Side-chain replacements in a minibinder for an alphaproteobacterial response regulatory domain

The target is a response regulatory domain-containing protein from Alphaproteobacteria.

Target sequence: MTERRRSRPPLILVVDDEAPLRMLAADIFEDAGYEVIAAASGPEALVLLNTRSDVRAVVTDVQMPGDPDGLGLARAFRERCPDCAIVVVSGRALPSAQELAADAAFMAKPYDTREIVATVDRLLAPTA

Starting minibinder: MSELIKELRGEVEFAKGELARVWAEEEVENPEEIMKIADGLEKFAKEVFKAMEGHKKDEDAKEIRFLAASIEWLVKQIRKEIEAKEAAERARQ

Predicted starting complex, target first:
Amino acid sequence: MTERRRSRPPLILVVDDEAPLRMLAADIFEDAGYEVIAAASGPEALVLLNTRSDVRAVVTDVQMPGDPDGLGLARAFRERCPDCAIVVVSGRALPSAQELAADAAFMAKPYDTREIVATVDRLLAPTA
Amino acid sequence: MSELIKELRGEVEFAKGELARVWAEEEVENPEEIMKIADGLEKFAKEVFKAMEGHKKDEDAKEIRFLAASIEWLVKQIRKEIEAKEAAERARQ
Repeated sequence: MTERRRSRPPLILVVDDEAPLRMLAADIFEDAGYEVIAAASGPEALVLLNTRSDVRAVVTDVQMPGDPDGLGLARAFRERCPDCAIVVVSGRALPSAQELAADAAFMAKPYDTREIVATVDRLLAPTA
Repeated sequence: MSELIKELRGEVEFAKGELARVWAEEEVENPEEIMKIADGLEKFAKEVFKAMEGHKKDEDAKEIRFLAASIEWLVKQIRKEIEAKEAAERARQ
């Protein structure tokens, strides 16, 4: 892990209804230098997004109890933050391009921990 | 630790294959056998996860715990899908 800079680390919202995966994902992103908040459902995630305007990335499972689900959450976040990172995780077949929020990345669940961190890093990096 | 990671990745791929097969089949062949496999995978994954809790700061141990949690998740999906298909079969009868 590189030495921490003076700027605040980007805030990631991790959303997964499986507590062990949610907690371990949070640990992985924290080790990578991010600030992390977590939610167990789409509705909980929306509450957090309404109270934390500084969320820069959402990493969400698709199938979760409640409304919205992960795809709905991703769309709502994109509308609020056009330049933010969105990663959608699913164990089932890939969503169609129409189902996925614009410029969102998709990863199959279970995902590789290094790959998902690299994906968020890339999505948050300034374009050359 | 490297060999355990390779073994766990293999079990993840095996479980993914079983889940894909269960998803694709309208009626699951030998659901009792699949449930036995799922039980064994879950037991293994839980033992591995617990064994790694004493090594929380080790990067390999974090990966091992994540892979174990992924196997448990896959097992949960397998059971859920088999139960759903058995319920649908009962409804047709």

Nothing here was measured in an experiment: both the structures and the binding effects are computational predictions.

The first trial, A69I, is predicted to diminish binding. The binder's Ala69, on helix 3, rests against the target's Leu21, and isoleucine reaches target Pro20 and Leu24 as well. However, binder Arg65 loses Leu24 and binder Phe66 loses Leu21, which suggests that the larger side chain gains its contacts at its neighbors' expense. The starting sequence remains the best design so far.

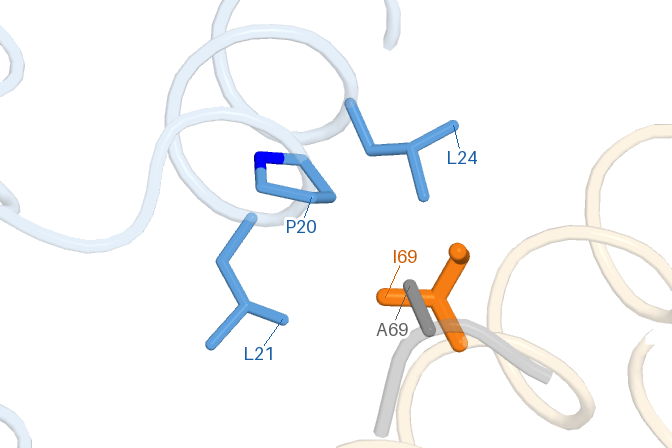
A69I, with the old side chain in gray, the new one in orange and target Pro20, Leu21 and Leu24 in blue. Dashes in these pictures mark polar contacts in a single prediction; the text follows the consensus of the predictions, so the two can differ.

Trial 2, R65I/K76F, is expected to hurt badly. On helix 3, Arg65 lies against target Leu24, while Lys76 forms a salt bridge with target Glu18. Isoleucine has less reach than arginine, and phenylalanine cannot pair with a carboxylate. Either could matter, but the variant has no reliable modelled placement to inspect, and it is dropped.

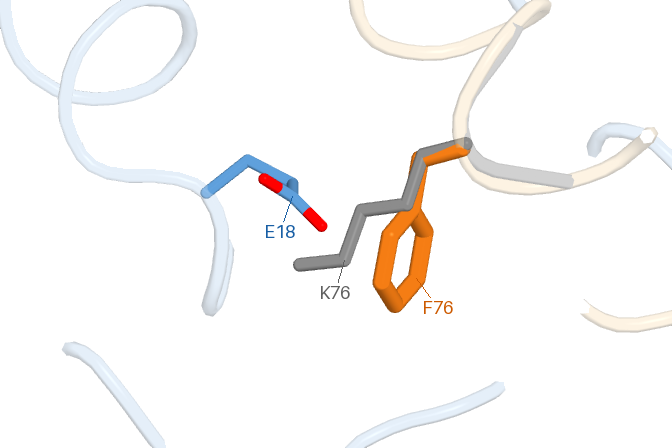
K76F near target Glu18, with the variant laid onto the earlier design's pose.

With K62T/A69P, trial 3 is predicted to diminish binding sharply. Threonine cannot keep the salt bridge from binder Lys62 to target Asp31, and proline in the middle of helix 3 removes a backbone hydrogen bond. A distorted helix is plausible, though the binding geometry is too uncertain to separate the two effects. Neither replacement stays.

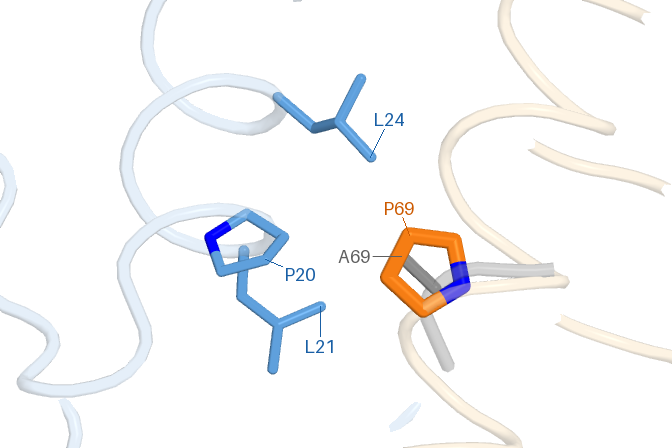
A69P beside target Pro20, Leu21 and Leu24.

R21K/K76D, in trial 4, is expected to hurt. Binder position 21, on helix 1, has no lasting target contact as either residue. Asp76 gives up the salt bridge and puts a negative charge near target Glu18, making it the likelier cause. Binder Trp23 also loses touch with target Gly91, and the pair is discarded.

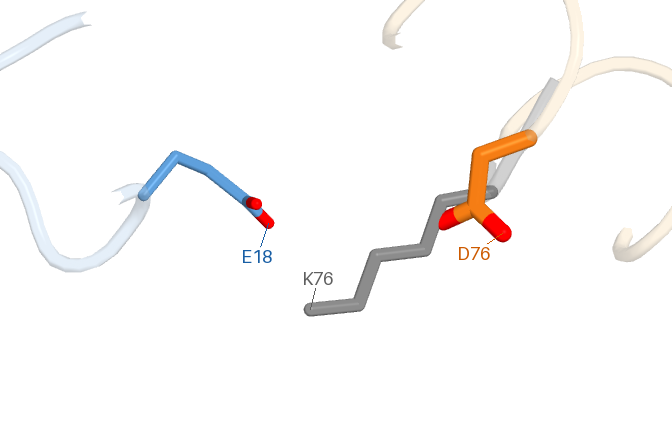
K76D and target Glu18.

Trial 5 makes S70N/K76Q, which is predicted to diminish binding greatly. The binder's small Ser70 sits against target Pro110, where asparagine may be too bulky, and glutamine at 76 offers Glu18 no opposite charge. No dependable complex emerges to test either explanation, so the starting sequence stays.

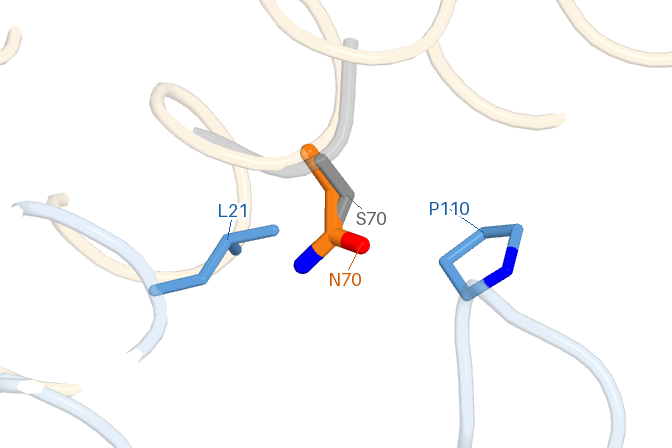
S70N with target Leu21 and Pro110.

In trial 6, W23G/A69M is expected to hurt severely. Trp23, on binder helix 1, covers the target loop at Gly91 and Arg92. Glycine removes that surface and tends to loosen helices, while methionine may crowd position 69. The variant cannot be placed with confidence, so these remain guesses, and it is set aside.

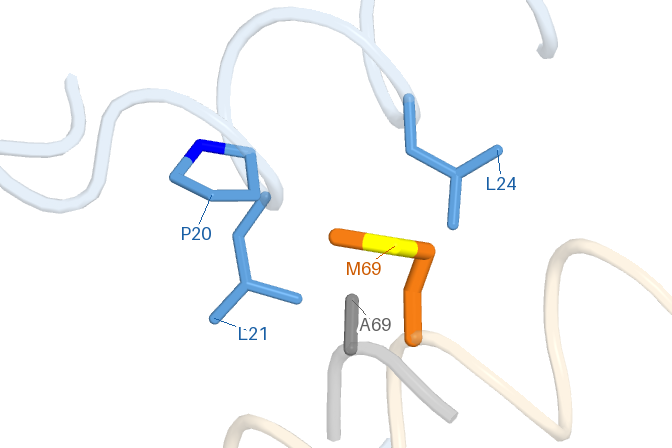
A69M next to target Pro20, Leu21 and Leu24.

E59K, the replacement in trial 7, is predicted to boost binding. Glu59, early in binder helix 3, has no stable target contact. Lysine only grazes target Asp31, though binder Lys62 now nestles against that aspartate as well as pairing with its charge. The benefit is probably electrostatic, since a positive charge replaces a negative one near an acidic residue. This becomes the best design so far.

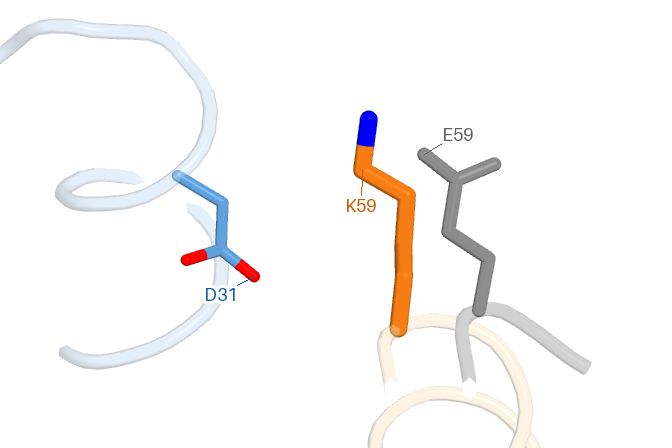
E59K near target Asp31.

For trial 8, E63I/A69V is predicted to leave binding about the same. Binder position 63 trades its hydrogen bond to target Thr113 for a faint contact. Val69 reaches target Pro20, Leu21 and Leu24, but Phe49, on binder helix 2, loses Leu24. Gains and losses may cancel, or both replacements may be nearly neutral. The best design so far keeps Glu63 and Ala69.

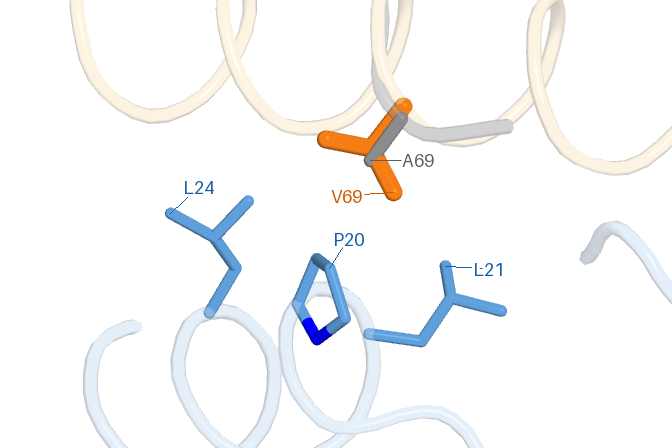
A69V alongside target Pro20, Leu21 and Leu24.

Trial 9, K62N/L74F, is expected to hurt substantially. Asparagine gives up the salt bridge to target Asp31, and phenylalanine puts a rigid ring where Leu74, on binder helix 3, meets target Pro110. Without a trustworthy model of the complex, this trial alone cannot say which matters, and the pair is rejected.

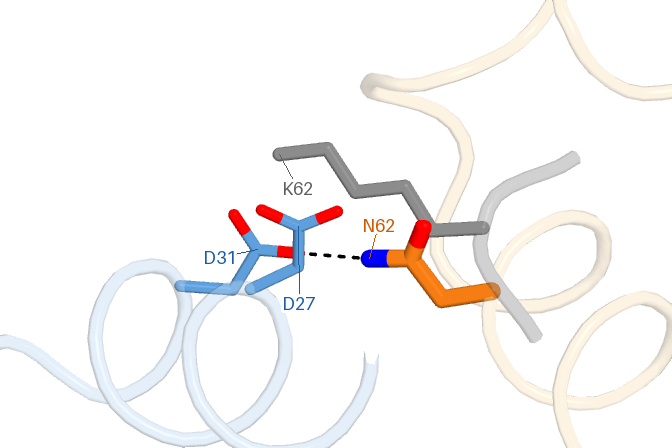
K62N with target Asp27 and Asp31.

A steep drop in binding is predicted for trial 10, W73F. The binder's Trp73, on helix 3, spans target Glu18, Leu21, Gly91, Lys109 and Pro110, linking a helix and several loops. The phenylalanine variant finds no convincing position on the target. Because this is a lone replacement, the loss belongs to position 73, where a smaller ring presumably cannot bridge the same surfaces. Tryptophan stays.

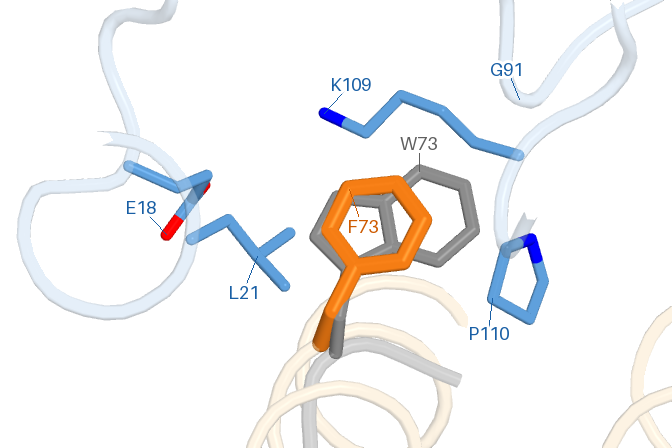
W73F among target Glu18, Leu21, Gly91, Lys109 and Pro110.

Trial 11 brings W23R/F66W and is expected to help. Phe66, on binder helix 3, touches target Leu21, Ile28, Tyr111 and Thr113. Tryptophan keeps these, adds Leu24 and Ala25, and hydrogen bonds to the Tyr111 backbone, something phenylalanine's ring cannot do. Binder Arg23 still lies against target Arg92, despite their like charges, and hydrogen bonds to the Gly91 backbone. Binder Lys62 loses its close fit against Asp31. Either new hydrogen bond or the fuller hydrophobic fit could explain the gain, and both replacements join the best design so far.

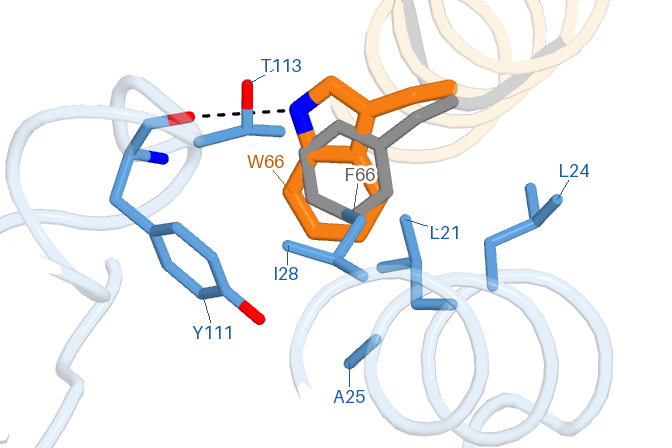
F66W with target Leu21, Leu24, Ala25, Ile28, Tyr111 and Thr113.

H55V/K62N is predicted to boost binding in trial 12. Position 55, in the binder loop before helix 3, makes no persistent target contact before or after. Asn62 gives up the salt bridge and only brushes target Asp27, Ile28 and Asp31, but binder Lys57 now meets Asp27 and forms a salt bridge of its own. Elsewhere, binder Lys16 loses target Pro110, and Trp66 loses Ile28. A rearranged loop may more than repay these losses, though neither replacement can be credited alone. Both are carried forward, and Asn62 being tolerated here points suspicion at L74F in trial 9.

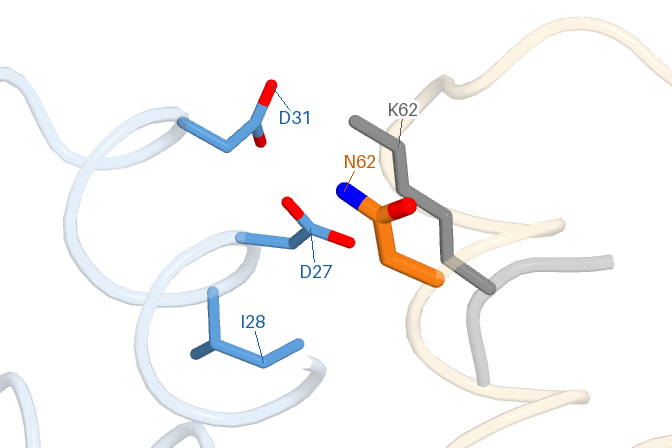
K62N beside target Asp27, Ile28 and Asp31.

Trial 13, E63D/L74H, is expected to hurt considerably, and the variant lacks a credible bound arrangement. Aspartate may be too short to reach target Thr113, but trial 8 lost that hydrogen bond with little net change. The stronger suspect is histidine, a polar ring replacing leucine against target Pro110. Neither is kept.

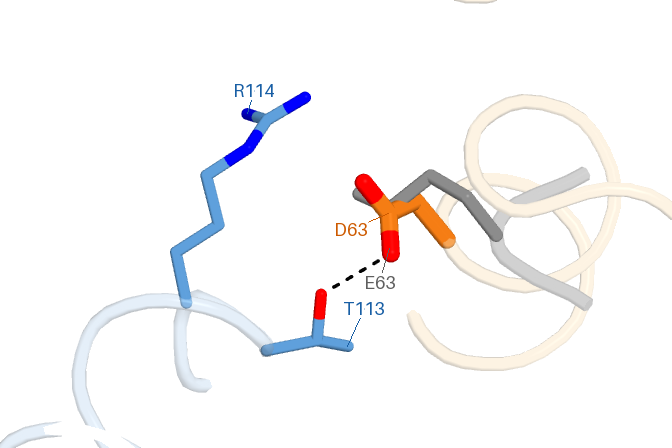
E63D near target Thr113 and Arg114.

In trial 14, R65A/L74F is predicted to diminish binding markedly, again leaving the placement unresolved. Alanine removes the long side chain that covers target Leu24, and phenylalanine returns opposite target Pro110. Every ring tried at binder position 74 has accompanied a large predicted loss, though always with a second replacement. The best design so far is unchanged.

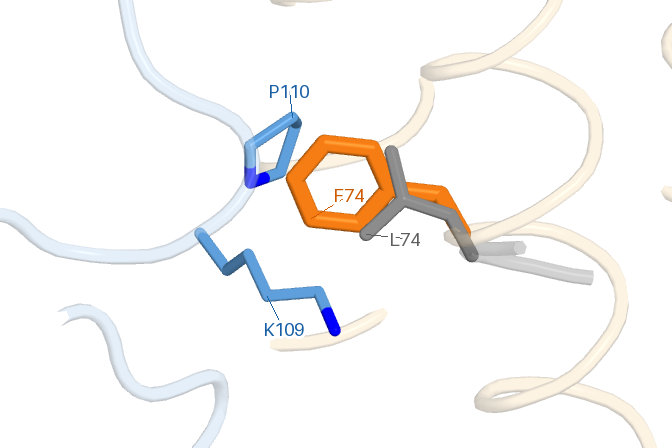
L74F by target Lys109 and Pro110.

E63K/R65F is expected to hurt heavily in trial 15. Lysine reverses the charge of the binder residue that bonds to target Thr113, and could be repelled by neighboring Arg114. Phenylalanine exchanges the flexible Arg65 for a stiff ring at target Leu24. No firm geometry is available to distinguish these possibilities, and the variant is dropped.

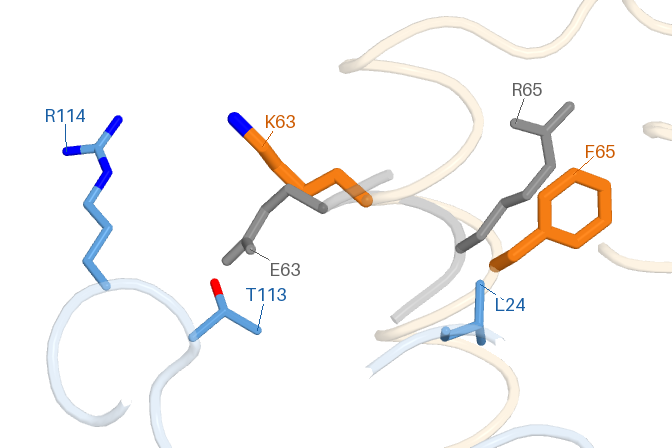
E63K/R65F with target Leu24, Thr113 and Arg114.

Trial 16, S70M, is predicted to diminish binding strongly. Serine touches only target Pro110, whereas methionine also reaches Leu21 and Lys109, and binder Val12 and Lys16 gain contact with Pro110. Yet binder Trp73 loses that proline. Methionine seems to wedge into a snug spot and disturb the tryptophan, so added contacts need not mean a better fit. Serine stays.

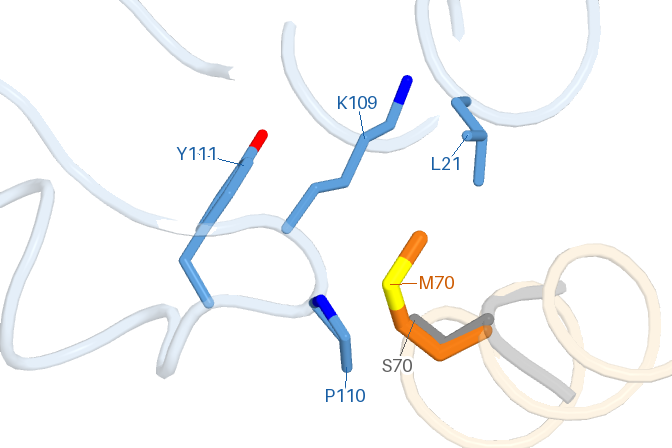
S70M amid target Leu21, Lys109, Pro110 and Tyr111.

The overall best is the design from trial 12, carrying W23R/H55V/E59K/K62N/F66W. It is predicted to bind far better than the start, and its interface is modelled with confidence.

Its sequence: MSELIKELRGEVEFAKGELARVRAEEEVENPEEIMKIADGLEKFAKEVFKAMEGVKKDKDANEIRWLAASIEWLVKQIRKEIEAKEAAERARQ

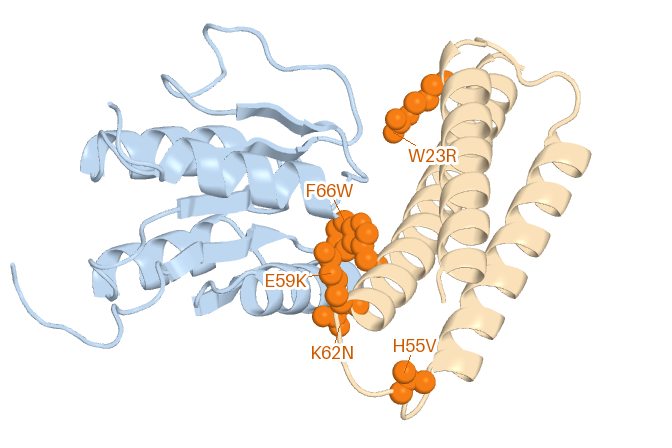
The whole final complex, with the target in pale blue, the binder in pale orange and side chains that differ from the start as orange spheres.

The predictions favor a binder that lays helix 3 across the target's Leu21 and Leu24 and its loop from Lys109 to Tyr111. Binder Trp73 is the best-supported anchor, and even phenylalanine is a poor substitute. Trp66 supplies hydrophobic surface and a backbone hydrogen bond, although its benefit is inseparable from that of Arg23 at target Gly91. Between the two tryptophans, small residues are favored: serine at 70 and alanine at 69, where valine may be tolerated. Leu74 and Arg65 look worth keeping, on evidence from paired replacements only.

Around the rim, the predictions favor lysines facing the target's acidic residues: Lys59 near Asp31, Lys57 at Asp27 and Lys76 at Glu18. Binder Glu63 bonds to target Thr113 but may be dispensable, and binder Glu81 pairs with target Arg92 but was never varied. They argue against bulk at 69 or 70, a smaller ring at 73 and, less certainly, rings at 74, proline or glycine in the contacting helices, and removing or reversing the positive charge at 76.